# Designing an antibody Fv against a Bacteroidota general stress protein

Target, a general stress protein from Bacteroidota (possibly a single domain): MGFFDQLFGKQGGEEQQAALPWQPLRSLNDLEAALAQSENEKIVLFKHSTRCSISSMAKKRLERSWDYAEGQGPKMYFLDLIAYREISNAIAEELGVMHQSPQLIVVQNGQALMDCSHSDIRWEELQAVL

Starting Fv, numbered sequentially along each chain: VH: QVQLVQSGAEVKKPGSSVKVSCKASGGSSKNIRFSWVRQAPGQGLEWMGSIRSIFGTANYAQKFQGRVTITADESTSTAYMELSSLRSEDTAVYYCARDEFLSRGHWGQGTLVTVSS VL: DIQMTQSPSSVSASVGDRVTITCRASQGIYSFLNWYQQKPGKAPKLLIYAASNLASGVPSRFSGSGSGTDFTLTISSLQPEDFATYYCQQWGGIPTFGQGTKVEIK

Modelled complex:
Amino acid sequence: MGFFDQLFGKQGGEEQQAALPWQPLRSLNDLEAALAQSENEKIVLFKHSTRCSISSMAKKRLERSWDYAEGQGPKMYFLDLIAYREISNAIAEELGVMHQSPQLIVVQNGQALMDCSHSDIRWEELQAVL
Amino acid sequence: QVQLVQSGAEVKKPGSSVKVSCKASGGSSKNIRFSWVRQAPGQGLEWMGSIRSIFGTANYAQKFQGRVTITADESTSTAYMELSSLRSEDTAVYYCARDEFLSRGHWGQGTLVTVSS
Amino acid sequence: DIQMTQSPSSVSASVGDRVTITCRASQGIYSFLNWYQQKPGKAPKLLIYAASNLASGVPSRFSGSGSGTDFTLTISSLQPEDFATYYCQQWGGIPTFGQGTKVEIK
């Protein structure tokens, strides 16, 4: 948590990683802007089920593996599948990727470069595409 | 400016096939989604199918399944629609459209296909 | 397939009138609905996408609303160039169009 880091600073010789900077998708306009950003850089879309332990474990695994400095790394977009089914369906339609829950999709120039789901969401596979 | 230019009008006999082309220019040349829509004289719009240029797999309306083939050539930014076993009721203006986010924002000029003996 | 029912099939109106056109989908389509304008001999022109987003270059007198199954296109003050046929089109499933609404000069 950024507050905890501000309060106590860095510990000893171990550096603290910046938290994964999730950007929530809460509207079709948010999705449109994210896809436009993919014209400039690779982006990552993560579809998360807030009520699913597999999805929670995948999310935590990404967060623990995140090793970019603040302001570095790809833009990471987060979709709450339970709250925003419409956006999930729009992602599938726009990218031509069959819906899965949870699902991670790497996008460049409006095109899905890779998608993976469930337990196949792994840091190493994400890094290989970035 | 995105522009779509379609091939010219055609007169066909029943039982033959027609292949209409649609070339996109302006805007991104990659991963274009093309849709085909037709309009018979005095009638409404009818969606036929679509394709993303990069995947090569088309989706078709059930009415046209088995008679229509939609293809795309990403290197030339061109989509094609071929309709086989033509009948007189296939006489129509055939439009291509290029999708933008969640829309069919850019349309070709239309291609009149007349099916007569 | 998802069927789209437009109402009315035609309307006779004067310049300056407010015109309202509705579409009903046979099942829920979220906001996955577009509106098009078509004049005789011309290709359709996109007006509204995703139920309520105004397409580039379209005058602000056009607006769209609705979600789920019931959708509305409104022209707040009809202009001479707005006499045309209007179509809704859903993309919640395999795309289908409504049958069209002709807006005619009174």

All structures and binding outcomes here are computed predictions, and none is a laboratory measurement.

## The VL loops and the target's helices

Round 1. With the starting Fv as the template, what do VH Ile54Val, VL Tyr30Gly and VL Pro95Ser do?

Result: The variant is predicted to bind far worse. In the template, VL Tyr30 rests against target Arg85 and Glu86, VH Ile54 meets target Gln111, and VL Pro95 has no lasting contact. Losing the tyrosine ring may matter, but no reliable complex emerges to show it.

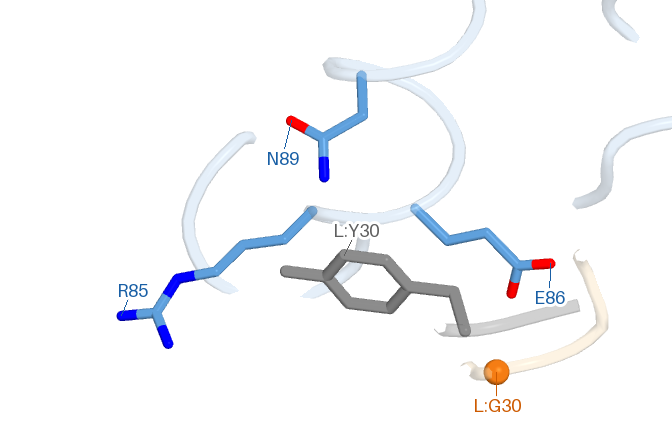
VL Tyr30Gly near target Arg85, Glu86 and Asn89, with the old side chain gray, the new orange and target residues blue. Only one of the repeated predictions is pictured each time, with dashes for its possible hydrogen bonds; the discussion ignores those that don't recur across predictions.

Round 2. How does the Fv fare with VH Lys30Ser and Phe55Asn plus VL Phe32Tyr and Gly93Pro?

Result: It is expected to be a stronger binder and becomes the template. VL Phe32 only packed against target Glu86, Asn89 and Ala90. Tyrosine, with its added hydroxyl, hydrogen-bonds to the backbone of target Glu86 and Ala90 and reaches Leu28. VL Pro93 adds packing on target Glu93, while both mutated VH positions stay marginal. These gains plausibly outweigh VH Asn31's lost bond to target Gly110 and VH Ile54's looser contact with Gln111, though no mutation is isolated.

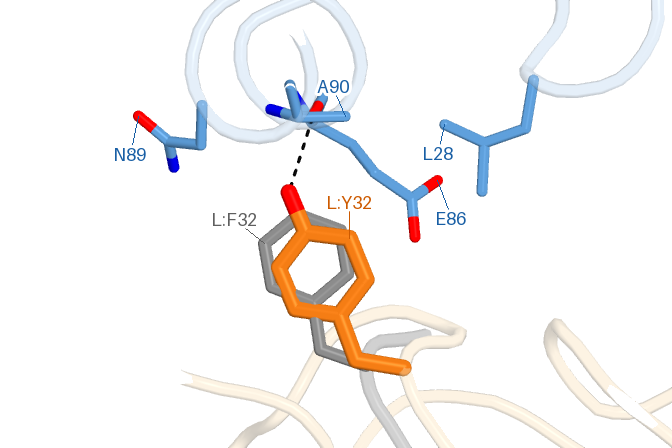
VL Phe32Tyr among target Leu28, Glu86, Asn89 and Ala90.

Round 3. What follows from VH Arg52His and Phe101Val with VL Tyr30Arg and Gly92Met?

Result: Binding is much less likely, by the model, which finds no dependable pose. The template's VH Phe101 lies against target Leu28, Leu31, Glu32, Leu35 and Glu94, a leucine-rich patch that valine may be too small to fill. VH Arg52's hydrogen bonds to the backbone of target Glu93 and Glu94 are also at stake, as are VL Tyr30's contacts with Glu86 and Asn89.

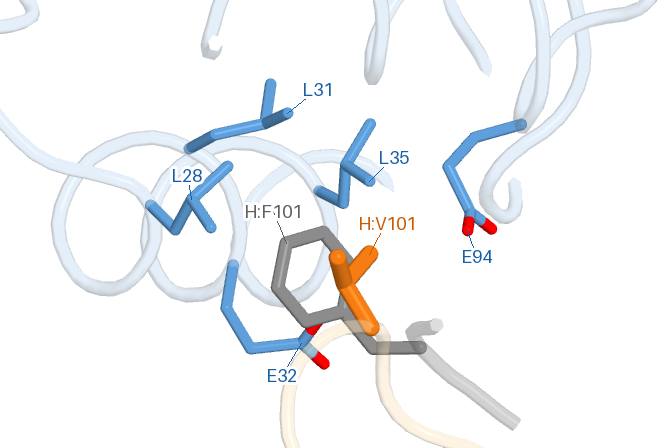
VH Phe101Val beside target Leu28, Leu31, Glu32, Leu35 and Glu94.

Round 4. What is the effect of VH Ile54Val and Gly105Ala with VL Tyr32Phe and Trp91Tyr?

Result: The modelled interaction gets much weaker. Without the hydroxyl, VL Phe32 makes no backbone bonds and lies against target Asn89, Ala90 and Glu93. The other mutated positions have little contact before or after. The Fv shifts, and VH Arg52 loses its bonds to target Glu93 and Glu94, which a new salt bridge from VH Arg104 to target Glu32 apparently cannot offset.

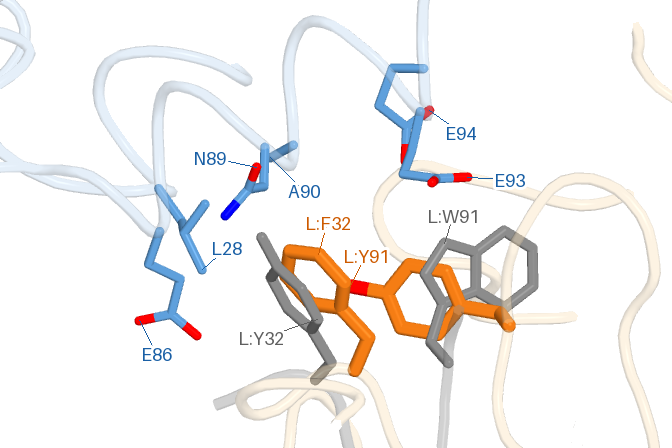
VL Tyr32Phe and Trp91Tyr with target Leu28, Glu86, Asn89, Ala90, Glu93 and Glu94.

Round 5. Suppose VL Tyr32Phe comes with VL Trp91Phe, VH Ser28Asn and VH Ser30Asn instead?

Result: This set is predicted to be damaging. VL Phe32 again lacks the tyrosine's hydrogen bonds, and the other new residues only graze the target. The pose moves, VL Tyr30 and Ser31 lose contacts with target Glu86, and VH Arg104 again pairs with target Glu32. The repeated shift suggests that the hydroxyl helps position the Fv, although VL Trp91 changes both times too.

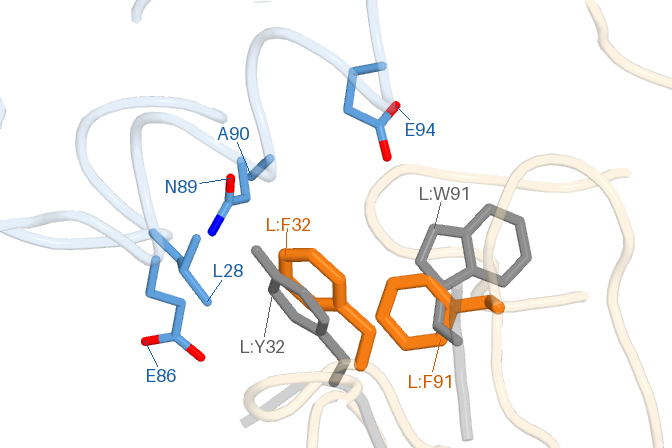
VL Tyr32Phe and Trp91Phe with target Leu28, Glu86, Asn89, Ala90 and Glu94.

Round 6. What about VH Ser30Asn and Ala58Thr alongside VL Tyr30Gly and Tyr32Phe?

Result: A far weaker binder is expected, with no trustworthy pose. Both VL tyrosines pack and hydrogen-bond along the target helix carrying Glu86, so replacing them probably loosens that side of the interface. The two VH positions offer little contact to lose.

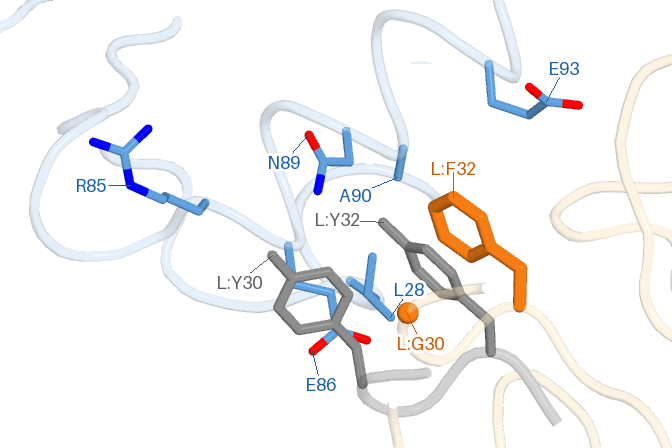
VL Tyr32Phe and Tyr30Gly near target Leu28, Arg85, Glu86, Asn89, Ala90 and Glu93.

## CDR-H3 and the target's leucines and glutamates

Round 7. How do VH Ser53Ala, Asp99Ala and Ser103Arg affect the round 2 template?

Result: The Fv is predicted to bind worse. None of the original residues holds the target steadily. VH Arg103 now forms a salt bridge with target Glu93, and VH Arg104 with Glu32. However, VH Phe101 leaves target Leu28 and VH Leu102 loses its backbone bond to Glu94, so the charge pairs seem to come at the expense of the loop's fit.

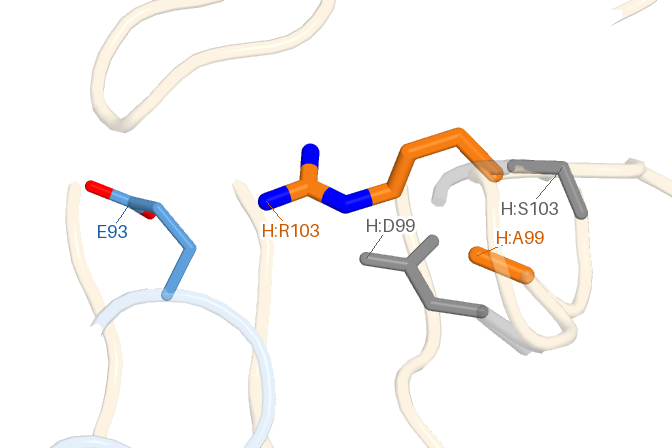
VH Ser103Arg and Asp99Ala with target Glu93.

Round 8. What happens with VH Asn31Leu, Arg33Val and Phe101Tyr plus VL Tyr32Trp?

Result: The model makes binding far less likely and cannot place the Fv reliably. Tyrosine at VH 101 would bring a polar group to the target's leucines, and tryptophan at VL 32 is bulkier and has no hydroxyl. Either could hurt, as could altering VH Asn31's contact with target Gln111 or removing VH Arg33's charge near Glu93.

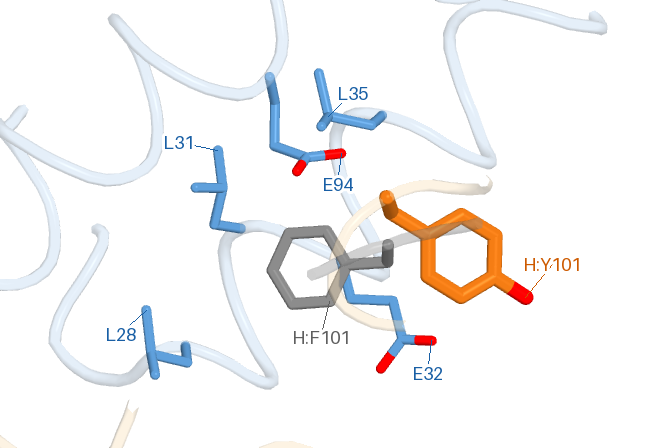
VH Phe101Tyr, laid onto the template's pose, beside target Leu28, Leu31, Glu32, Leu35 and Glu94.

Round 9. Where do VH Arg52Asn and VL Tyr30Lys, Tyr32Asn and Gly92Lys leave the design?

Result: They are predicted to be highly damaging, and no credible complex forms. Lysines might seem suited to an acidic surface, but two VL rings that pack on target Glu86 are gone. Asparagine at VH 52 may also be too short to reach the backbone of target Glu93 and Glu94.

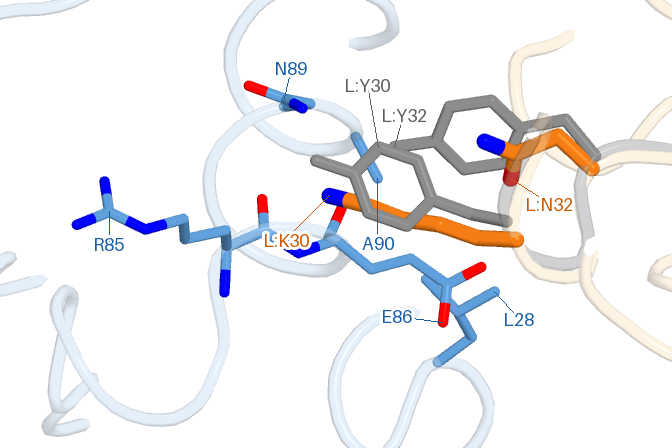
VL Tyr32Asn and Tyr30Lys, laid onto the template's pose, near target Leu28, Arg85, Glu86, Asn89 and Ala90.

Round 10. What do VH Asp99Ala, Ser103Arg and Arg104Leu do together?

Result: The modelled interaction gets much stronger, and this variant becomes the template. VH Arg103 makes a salt bridge with target Glu32, where serine had no steady contact, and VL Trp91 gains a hydrogen bond to target Glu94. VH positions 99 and 104 stay off the target. Round 7 shares two of these mutations but keeps VH Arg104, which takes Glu32 there. Removing that competitor may let Arg103 pair without disturbing the loop, though the two variants also differ at VH 53.

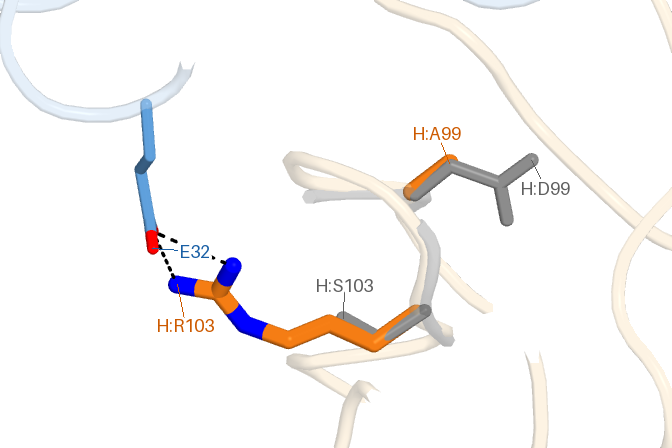
VH Ser103Arg and Asp99Ala with target Glu32.

Round 11. How does this template respond to VH Arg33Lys and Phe101Met with VL Gly92Arg and Pro93Gln?

Result: It is predicted to bind much worse, with no convincing pose. Lysine keeps the charge of VH Arg33 but perhaps not the geometry of its salt bridge to target Glu94. Methionine keeps VH 101 hydrophobic but offers the leucine patch no flat ring. VL Pro93's packing on target Glu93 is also at risk, so the cause remains open.

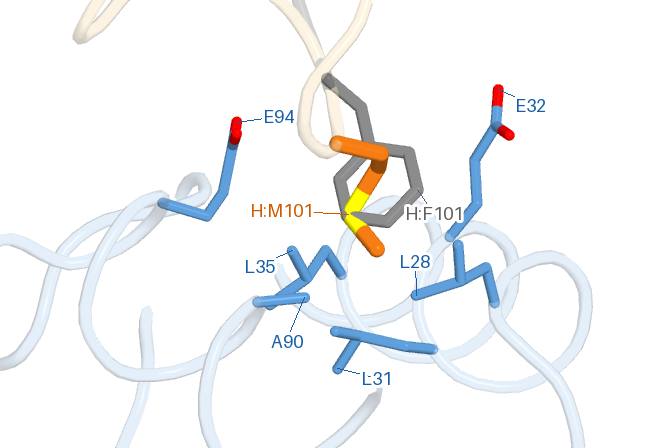
VH Phe101Met beside target Leu28, Leu31, Glu32, Leu35, Ala90 and Glu94.

## CDR-H2 and the contacts around target Glu32 and Glu94

Round 12. What comes of VH Ile54Tyr and Leu102Ile with VL Tyr49Trp and Asn53Ser?

Result: A weaker binder is expected. VH Ile102 still touches target Glu94 but loses leucine's backbone bond to it and the packing on Leu28, perhaps because isoleucine branches closer to the main chain. VL Trp49 lies against target Asn29 and Glu32 without tyrosine's hydrogen bond to Glu32. VL Ser53 preserves the bond to target Asn29, and VH Tyr54 packs more fully on Gln111, apparently too little to compensate.

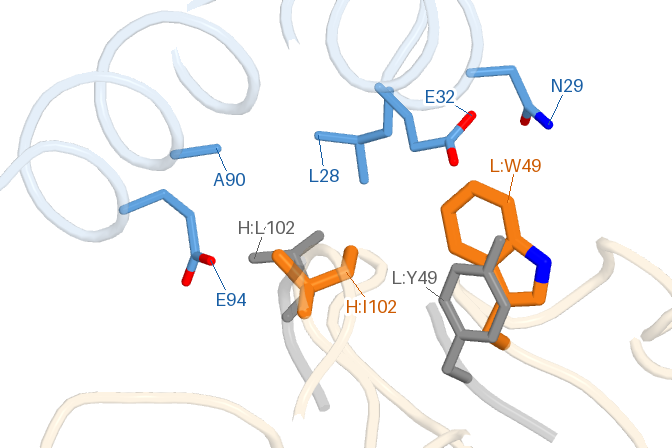
VH Leu102Ile and VL Tyr49Trp with target Leu28, Asn29, Glu32, Ala90 and Glu94.

Round 13. What if VH Arg33Tyr, Arg52Gln and Leu102Phe are combined with VL Ser31Asn?

Result: The Fv is far less likely to bind, by the model, and its placement is uncertain. All three VH positions hold target Glu94 in the template. Removing both positive charges and enlarging the leucine plausibly dismantles that cluster, while VL Ser31's hydrogen bonds to target Glu86 may suffer too.

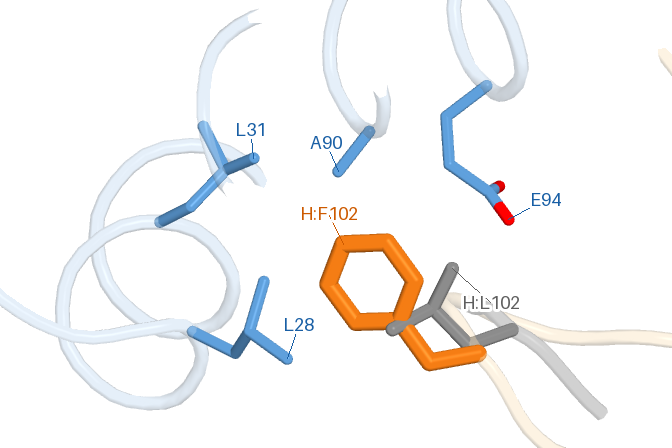
VH Leu102Phe near target Leu28, Leu31, Ala90 and Glu94.

Round 14. How do VH Arg52Tyr, VL Tyr30His and VL Asn53Tyr play out?

Result: Predicted binding is much worse, and the Fv shifts. VH Tyr52 rests on target Gln111 instead of bonding to the backbone of Glu93 and Glu94. VL His30 moves from target Glu86 to Asn89, and VL Tyr53 trades a hydrogen bond with target Asn29 for packing on Leu28. VH Leu102 loses its packing, suggesting that new peripheral contacts replace more valuable central ones.

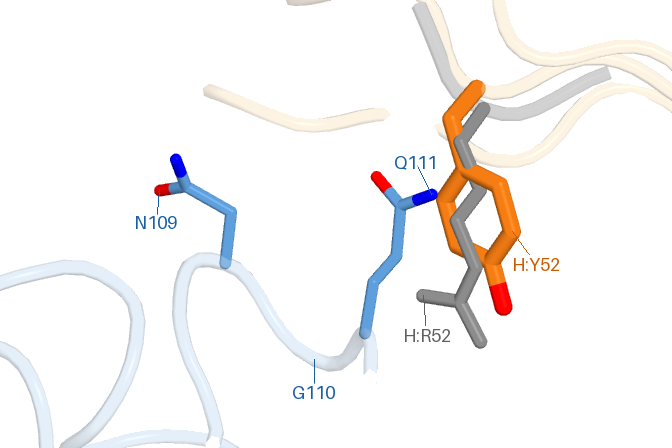
VH Arg52Tyr near target Asn109, Gly110 and Gln111, with the template laid onto the new pose.

Round 15. What happens when VH Arg52Tyr is joined by VL Tyr49Gln and Pro93His?

Result: The modelled interaction gets far weaker. VH Tyr52 bonds to the backbone of target Glu94 but not Glu93. VL Gln49 only brushes target Glu32, which tyrosine both packed against and hydrogen-bonded, and VL Asn53 releases target Asn29. VL His93 swaps packing on target Glu93 for a backbone hydrogen bond. The accumulated losses probably explain the decline.

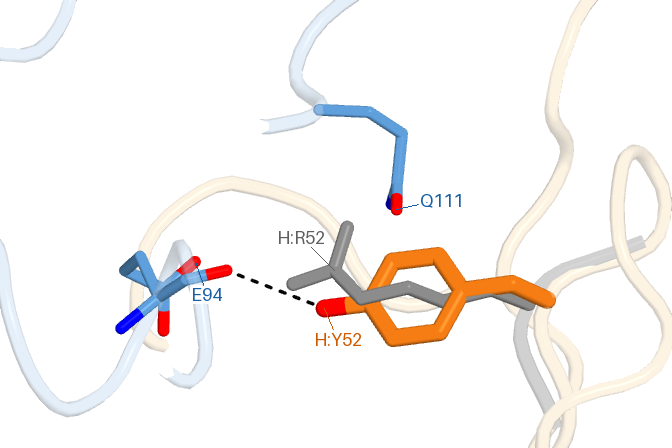
VH Arg52Tyr near target Glu94 and Gln111, with the template laid onto the new pose.

Round 16. What do VH Asn31Val, Arg52Thr and Arg103Gly do with VL Tyr49Glu?

Result: They are predicted to be severely damaging, leaving no reliable pose. Target Glu32 loses its partner VH Arg103 and would face a like charge at VL 49, probably repelling it. Threonine at VH 52 lacks arginine's reach toward target Glu93 and Glu94, and the effect on VH 31's contact with Gln111 is unknown.

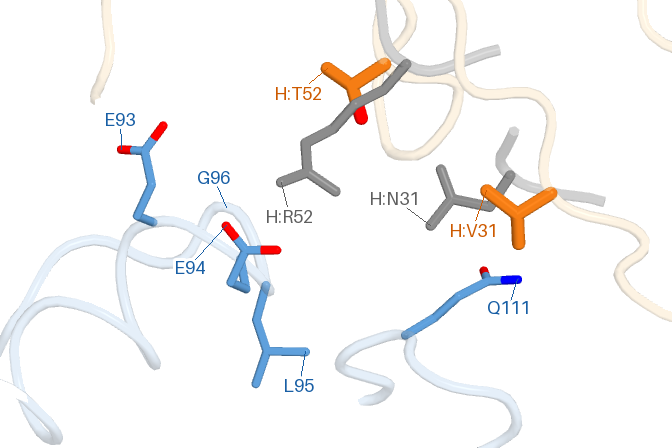
VH Arg52Thr and Asn31Val, laid onto the template's pose, near target Glu93, Glu94, Leu95, Gly96 and Gln111.

## What this target wants from a binder

The best design is the round 10 template, which has a confidently modelled interface and is predicted to bind far better than the start. It carries VH Lys30Ser, Phe55Asn, Asp99Ala, Ser103Arg and Arg104Leu, plus VL Phe32Tyr and Gly93Pro.

Final Fv: VH: QVQLVQSGAEVKKPGSSVKVSCKASGGSSSNIRFSWVRQAPGQGLEWMGSIRSINGTANYAQKFQGRVTITADESTSTAYMELSSLRSEDTAVYYCARAEFLRLGHWGQGTLVTVSS VL: DIQMTQSPSSVSASVGDRVTITCRASQGIYSYLNWYQQKPGKAPKLLIYAASNLASGVPSRFSGSGSGTDFTLTISSLQPEDFATYYCQQWGPIPTFGQGTKVEIK

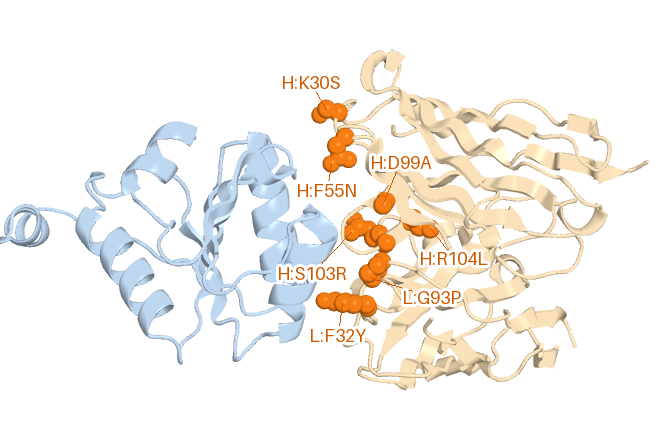
The final complex, with the target pale blue, the binder pale orange and side chains that differ from the start as orange spheres.

Because mutations always come in groups, each preference is an inference. The predictions favor a hydrophobic center, with VH Phe101 on target Leu28, Leu31 and Leu35 and VH Leu102 beside it. Around it they favor well-placed arginines: VH Arg33 pairing with target Glu94, VH Arg52 bonding to the backbone of Glu93 and Glu94, and VH Arg103 pairing with Glu32.

They also favor tyrosines, which can both pack and hydrogen-bond: VL Tyr30 and Tyr32 along the target helix from Glu86 to Ala90, and VL Tyr49 at Glu32. VL Ser31, Asn53 and Trp91 add hydrogen bonds to target Glu86, Asn29 and Glu94, respectively, and VL Pro93 packs on Glu93.

The predictions argue against replacing VH Phe101 or Arg52, removing the hydroxyl of VL Tyr32, putting an acid beside target Glu32, or keeping VH Arg104 next to Arg103. Extra positive charge appears useful only where it leaves the central packing and backbone bonds intact.